# A nanobody against gamma-glutamylcyclotransferase

The starting design is a nanobody (VHH) that sits on helices and neighbouring loops of a gamma-glutamylcyclotransferase from Alphaproteobacteria. All structures and binding outcomes here are computed, and none has been checked by experiment.

Target sequence: MSGAEQFLFACGSFQKEAVQERVFGHRLSGKPDALVGYRREPFVQPSTDASERVDGMVFRVTDADLAAADAYEPPNYRRSVVKTASGVLAWVYLRQI

Starting nanobody: QVQLVESGGGLVQAGGSLRLSCAASGNLGDVNLVGWYRQTPGSQRELVATITLNRAKNAGNTNYVDSVKGRFTISGDNAKNTVYLQMSSLKPEDTAVYYCNLLDIGYDYDTVYEYWGQGTQVTVSS

Backbone model:
Amino acid sequence: MSGAEQFLFACGSFQKEAVQERVFGHRLSGKPDALVGYRREPFVQPSTDASERVDGMVFRVTDADLAAADAYEPPNYRRSVVKTASGVLAWVYLRQI
Amino acid sequence: QVQLVESGGGLVQAGGSLRLSCAASGNLGDVNLVGWYRQTPGSQRELVATITLNRAKNAGNTNYVDSVKGRFTISGDNAKNTVYLQMSSLKPEDTAVYYCNLLDIGYDYDTVYEYWGQGTQVTVSS
């Protein structure tokens, strides 16, 4: 399944190259970025405090990479598109209530 | 403490088959990322195949390097905490020490614990 390049924001285990290799079968190319208006604890979620932010990385990914990430993430998480601090539209896995 | 024990290596003629096993003991979390690596003398360890084992889901993802696609199959048995590498149509260039690597992913999906087995020799004669 070929797909256009997309972006994934991650602030956890996907930042580790060893995890990338096992989940995606290759290393990802990424740059530092952040989610403004989000809090990390107890889990990544929107915040009513606009000054809060979650630092992480934005990775260039394919549709195949996203399918692999979907299989890896917990069953109560779904990905949504958010705009990062740098202006990139990226997928992020968020806990569903 | 997690220990990994590889087995199933040996000497086989080209075109033959072997089944490697990697049995994990100890307390593991719900998500394990398991890879088979291989290494020849003087070279770096090379990833061969990977499987995601997620005990909370019915699906795992597998990946293979191009040189083994169609010949090797990685699979898992969550009840036995064991991962297998079924190797078919073996070639002399598959000769290597095969290592099992396991990443145990913490429930926070941030903490990662890494374990290696001691390796099992596979020798494919022409």
């Amino acid at each position: 399944m070929s797909g256009a390049e997309q972006f994934l924001f991650a602030c956890g285990s996907f930042q580790k190259e060893a995890v990338q290799e096992r989940v995606f079968g290759h290393r990802l190319s990424g740059k530092p970025d952040a989610l403004v208006g989000y809090r990390r604890e107890p889990f990544v979620q929107p915040s009513t405090d606009a000054s809060e932010r979650v630092d992480g990385m934005v990775f260039r990914v394919t549709d195949a990479d996203l399918a692999a990430a979907d299989a890896y993430e917990p069953p109560n998480y779904r990905r949504s598109v958010v705009k990062t601090a740098s202006g990139v539209l990226a997928w992020v896995y968020l806990r569903q209530i | 403490q997690v220990q990994l024990v590889e087995s199933g290596g040996g000497l086989v003629q080209a075109g033959g088959s072997l089944r490697l096993s990697c049995a994990a003991s100890g307390n593991l979390g719900d998500v394990n990322l398991v890879g088979w690596y291989r290494q020849t003398p003087g070279s770096q360890r090379e990833l061969v195949a990977t499987i995601t084992l997620n005990r909370a889901k019915n699906a795992g993802n597998t990946n293979y390097v191009d040189s083994v696609k169609g010949r090797f199959t990685i699979s898992g048995d969550n009840a036995k905490n064991t991962v297998y590498l079924q190797m078919s149509s073996l070639k002399p260039e598959d000769t290597a020490v095969y290592y099992c690597n396991l990443l145990d992913i913490g429930y926070d999906y941030d903490t990662v614990y890494e374990y290696w087995g001691q390796g099992t020799q596979v020798t494919v004669s022409s």

Numbering is sequential along each chain, not by an antibody scheme. The binder's L33, Y37, T50, N101, L103 and E114 surround target R22, while V31, L33, I105 and Y109 pack on target Y72. Edits are always in the binder, and each variant is compared with the parent, the best design so far.

## The helix face around R22 and Y72

Problem: How does L33Y, L103H and E114D fare? L33 packs on target V19, R22, V23 and Y72, L103 on A18, V19 and R22, and E114 forms a salt bridge with R22.

Solution: The predicted loss is large, and no reliable pose emerges. Polar rings may fit poorly where leucines lay, and aspartate has less reach than glutamate.

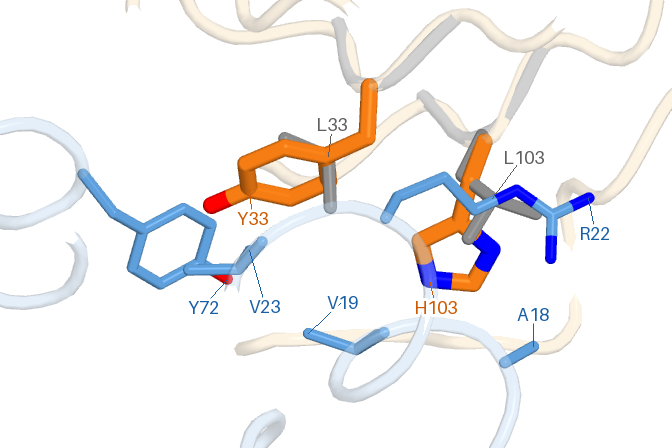
L33Y and L103H, laid onto the parent's pose near A18, V19, R22, V23 and Y72, with old side chains gray, new ones orange and target residues blue. Throughout, dashed lines are the polar contacts of just the one model drawn; the text counts only contacts that most of the models share.

Problem: What follows from T50D, K57S and L103I? T50 hydrogen-bonds to the backbone of target R22, K57 to that of D70 and E73, and L103 lies against A18, V19 and R22.

Solution: The variant scores below the parent, with its placement uncertain. Serine is probably too short for lysine's bonds, and aspartate is a poor partner for a backbone carbonyl.

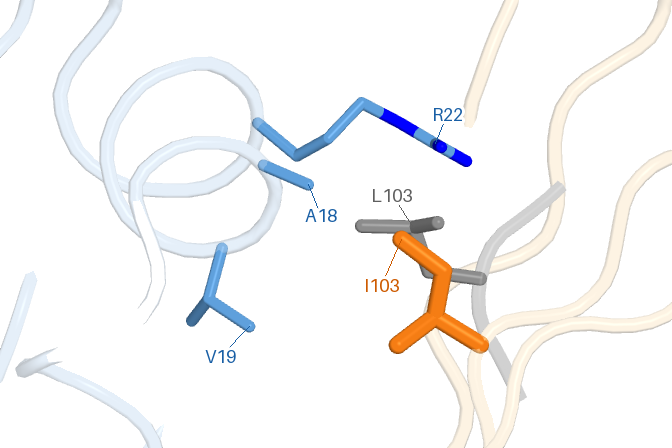
L103I beside target A18, V19 and R22.

Problem: What about R55K, K57R and D108G? Only K57 has steady contacts, with target D70, E73 and P75.

Solution: The predicted effect is negative, and the pose is unresolved. Arginine keeps the charge at 57, so shape may matter there, though the other edits could contribute.

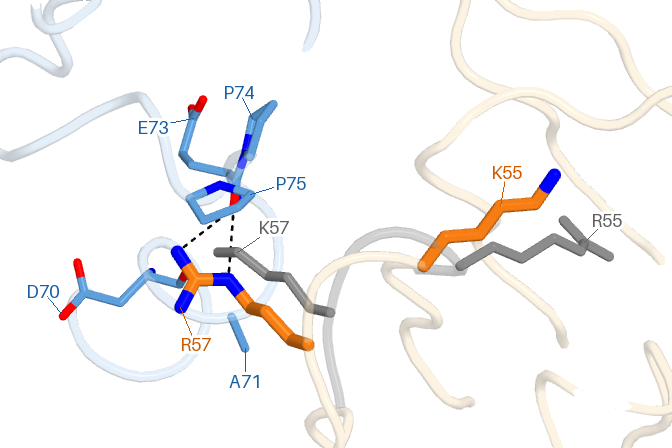
K57R and R55K near target D70, E73 and P75.

Problem: What do L33M, K57V and I105F do? L33 and I105 both pack on target Y72, and K57 bonds to the nearby backbone.

Solution: This scores far below the parent and finds no dependable pose. Valine's side chain cannot hydrogen-bond, and the longer or bulkier replacements may crowd Y72.

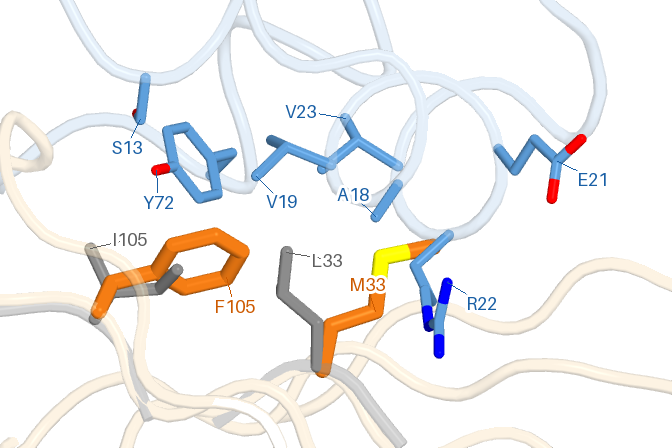
L33M and I105F, laid onto the parent's pose near target V19, R22, V23 and Y72.

Problem: How does the design respond to L33F, V34M and D110L? L33 sits between target R22 and Y72, V34 has no steady contact, and D110 forms a salt bridge with R40.

Solution: A large predicted loss follows, with no settled pose. Leucine cannot form that bridge, and position 33 may lack room for phenylalanine.

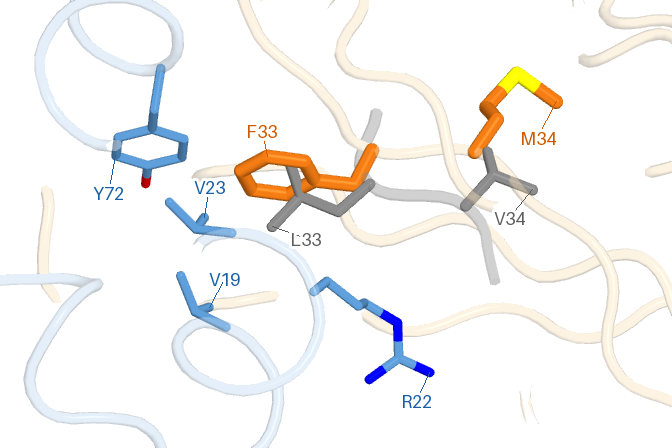
L33F and V34M near target V19, R22, V23 and Y72.

Problem: What happens with V31F, I105M and D110Y? V31 and I105 rest on target Y72, and D110 pairs with R40.

Solution: The predicted effect is strongly negative, leaving the binder's position in doubt. Crowding around Y72 is one possible cause.

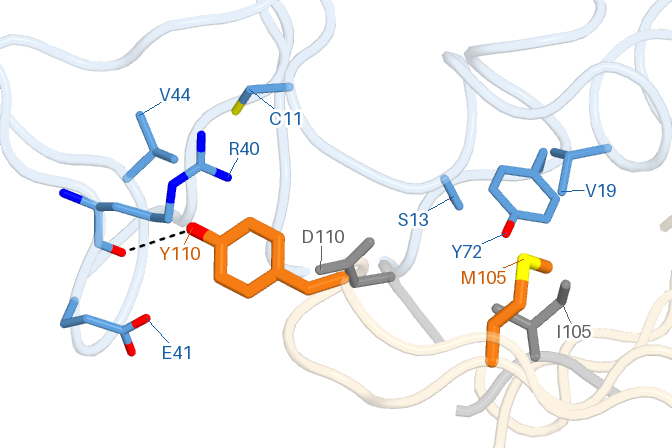
D110Y and I105M near target V19, R40 and Y72.

Problem: Where do L33P, V34T and D108G lead? L33 touches target V19, R22, V23 and Y72, while V34 and D108 have no steady partners.

Solution: The predicted gain is large, and this becomes the parent. P33 keeps R22, V23 and Y72 but leaves V19, T34 grazes R22, and G108 has no steady contact. Binder Y37 gains a hydrogen bond to target E21, and N54 one to the A71 backbone. Y109 gives up one bond to S13 and its packing on E73. Compact, rigid proline may help CDR1 settle, but no edit can be credited alone.

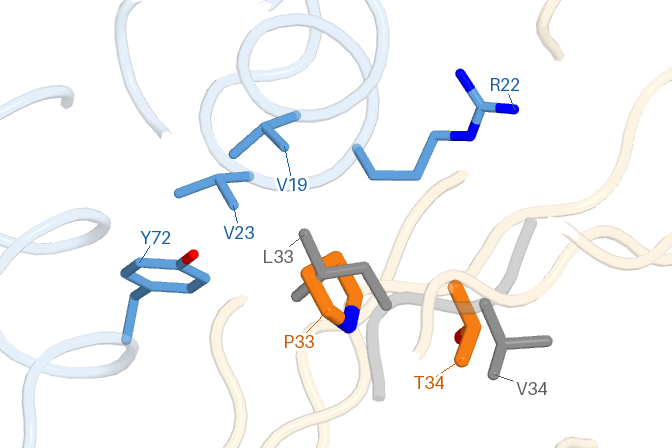
L33P and V34T beside target V19, R22, V23 and Y72.

## CDR3 and the CDR1 flank

Problem: What comes of G29S, Y109F and D110S? G29 has no steady contact, and D110 now only brushes target K16 and R40. Y109 bonds to the backbones of S13 and Y72 and packs on Y72 and P74.

Solution: The variant falls far below the parent in predicted binding. F109 keeps the packing and the S13 bond but loses the bond to Y72, S110 grazes K16, and S29 has no steady partner. The missing hydroxyl is a plausible, unproven cause.

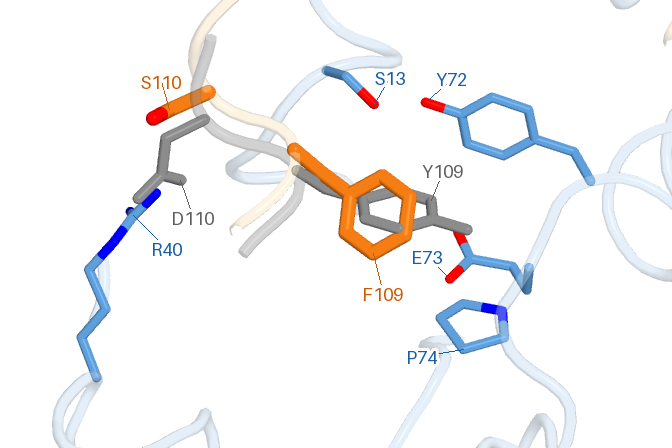
Y109F and D110S near target S13, R40, Y72 and P74.

Problem: How do Y109M, V112M and E114D compare? Y109 spans target S13, Y72 and P74, V112 packs on K16 and V19, and E114 pairs with R22.

Solution: They bring a large predicted loss and no trustworthy pose. Losing the flat ring and shortening the acid may both loosen CDR3.

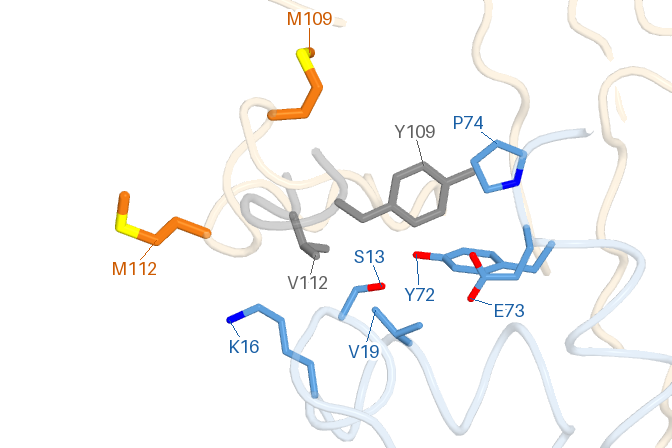
Y109M and V112M, laid onto the parent's pose near target S13, K16, V19, Y72 and P74.

Problem: What is the effect of V31R, G35P and L103V? V31 packs on target Y72, G35 skims R22, and L103 covers A18, V19 and R22.

Solution: The predicted effect is strongly negative, with no clear pose. Arginine puts charge at a hydrophobic contact, proline may distort the strand, and valine may fall short of the helix.

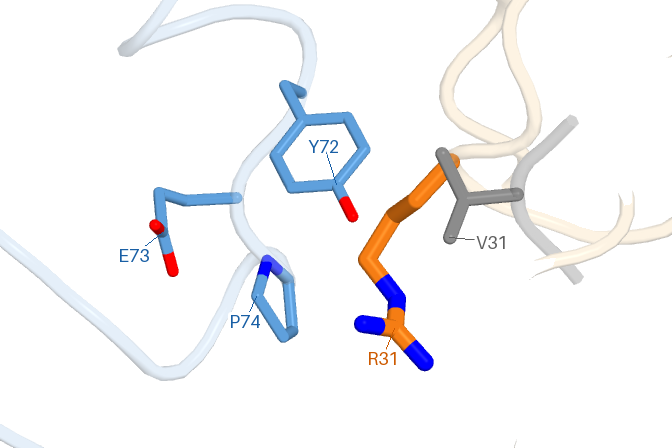
V31R near target Y72, E73 and P74.

Problem: How does G29S, D104N and D110S turn out? G29 and D104 lack steady contacts, and D110 lightly touches target K16 and R40.

Solution: It scores above the parent and replaces it. S110 just reaches K16, and S29 and N104 have no steady partners, so the contacts do not explain the predicted gain. G29S and D110S also accompanied Y109F, which suggests that Y109F hurt, D104N helps, or both.

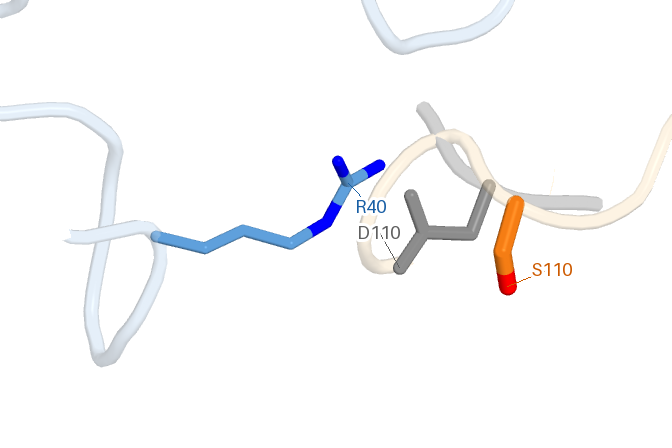
D110S near target R40.

## CDR2 and the CDR3 rim

Problem: What results from T50I, N54Y and N101K? T50 and N101 hydrogen-bond to target R22, and N54 to the backbone of A71 and Y72.

Solution: The variant scores far below the parent, and its pose is unreliable. Isoleucine lacks threonine's hydroxyl, tyrosine may be too long, and lysine probably repels R22.

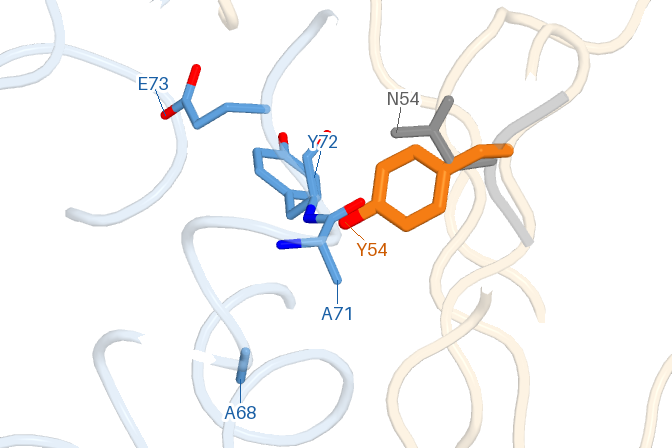
N54Y, laid onto the parent's pose near target A68, A71, Y72 and E73.

Problem: What do G35Q, A56F and E114Y bring? G35 lies at the edge of target R22, A56 packs on P75, and E114 salt-bridges R22.

Solution: There is a large predicted loss, with no convincing placement. All three add bulk and the salt bridge cannot form, either of which could be responsible.

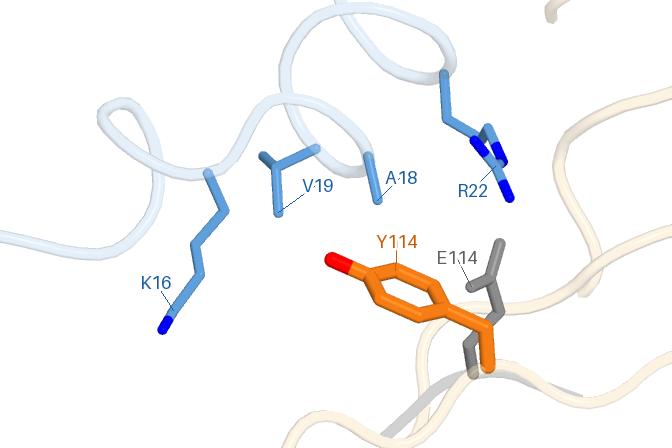
E114Y, laid onto the parent's pose near target K16, A18, V19 and R22.

Problem: How do A56E, S110F and V112I perform? A56 rests on target P75, S110 grazes K16, and V112 packs on K16 and V19.

Solution: The predicted effect is negative. E56 and I112 keep the same partners, and F110 only brushes C11, G12, K16 and R40. The contacts give no clear reason, though phenylalanine may be left largely exposed.

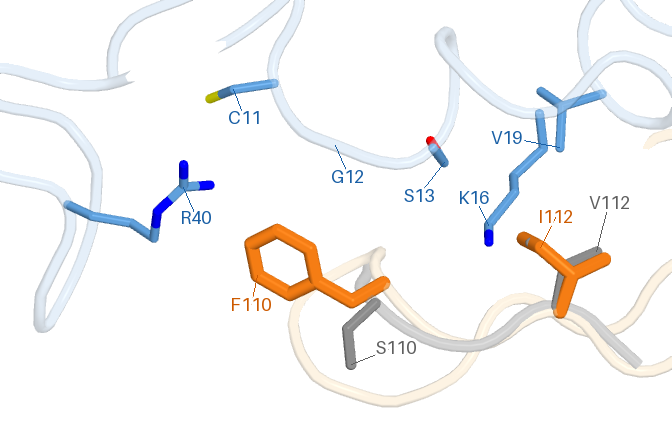
V112I and S110F near target C11, G12, K16, V19 and R40.

Problem: What about T50L, Y109P and V112L? T50 bonds to target R22, and V112 meets K16 and V19. In this parent, Y109 pairs backbones with S13 and packs on P74.

Solution: The predicted loss is large, and no firm pose remains. Proline has no backbone NH, which may break the S13 pairing, and leucine cannot replace threonine's hydrogen bond.

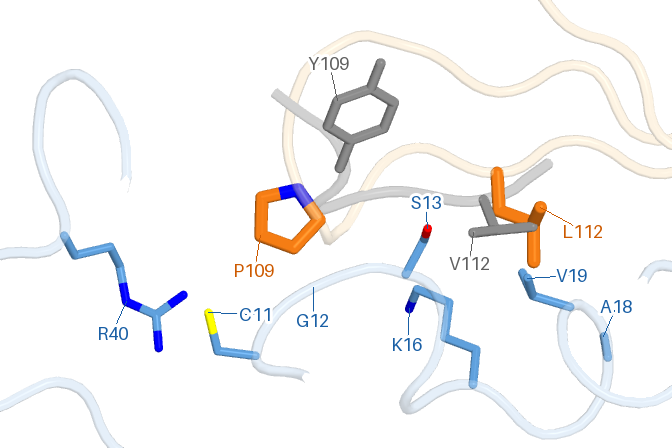
Y109P and V112L near target S13, K16 and V19.

Problem: What changes with T52A, S110D and E114D? T52 packs on target Y72, S110 skims K16, and E114 pairs with R22.

Solution: This scores well below the parent, a large drop with an uncertain pose. Aspartate at 110 appeared in earlier parents, so the shorter side chains at 52 and 114 seem likelier causes.

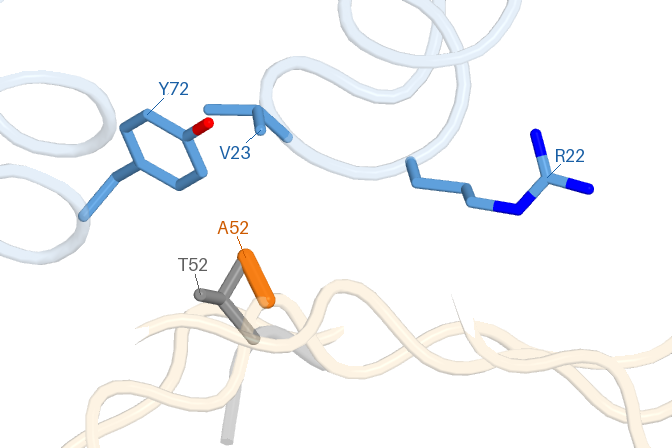
T52A near target R22, V23 and Y72.

Problem: How do K57Y, S110E and E114L fare? K57 bonds to the backbone of target D70 and E73, S110 brushes K16, and E114 bridges to R22.

Solution: The predicted effect is strongly negative, with no credible pose. Removing the charged groups at both 57 and 114 probably weakens two separate anchors.

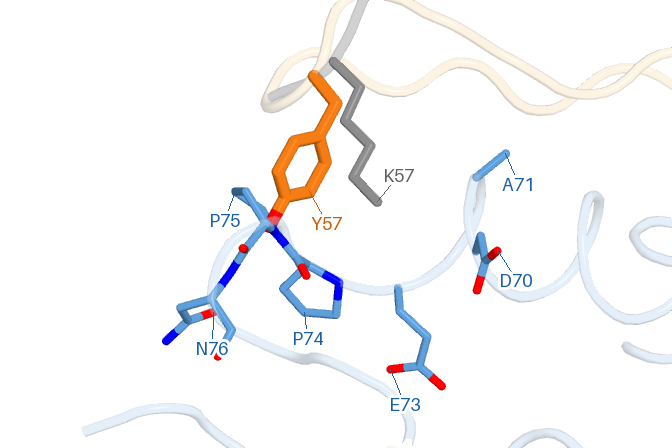
K57Y, laid onto the parent's pose near target D70, E73 and P75.

## What this target wants

The best design carries G29S, L33P, V34T, D104N, D108G and D110S. It scores far above the start, with a confidently predicted interface.

Final nanobody: QVQLVESGGGLVQAGGSLRLSCAASGNLSDVNPTGWYRQTPGSQRELVATITLNRAKNAGNTNYVDSVKGRFTISGDNAKNTVYLQMSSLKPEDTAVYYCNLLNIGYGYSTVYEYWGQGTQVTVSS

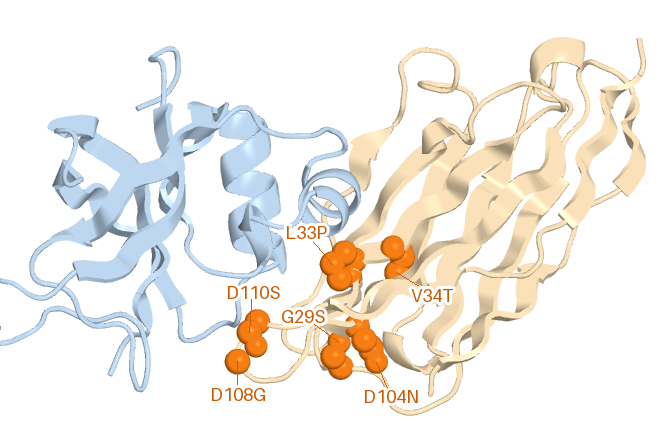
The final complex, with the target pale blue, the binder pale orange and side chains that differ from the start as orange spheres.

Edits always came in groups, so preferences at single positions are inferences. Around target R22, the predictions favor hydrogen-bonding partners at binder Y37, T50 and N101, leucine at 103 and a full-length glutamate at 114. Around target Y72, they favor modest side chains: V31, P33, T52 and I105. The target backbone from D70 to E73 suits the donors N54 and K57, while Y109 and V112 hold CDR3 against target S13, P74, K16 and V19.

The predictions disfavor bulk at 31, 33 and 105, a positive charge beside R22, and replacing T50, K57, Y109 or E114, even with close relatives. The starting salt bridge to target R40 appears dispensable, and most retained edits lie at positions with little direct contact.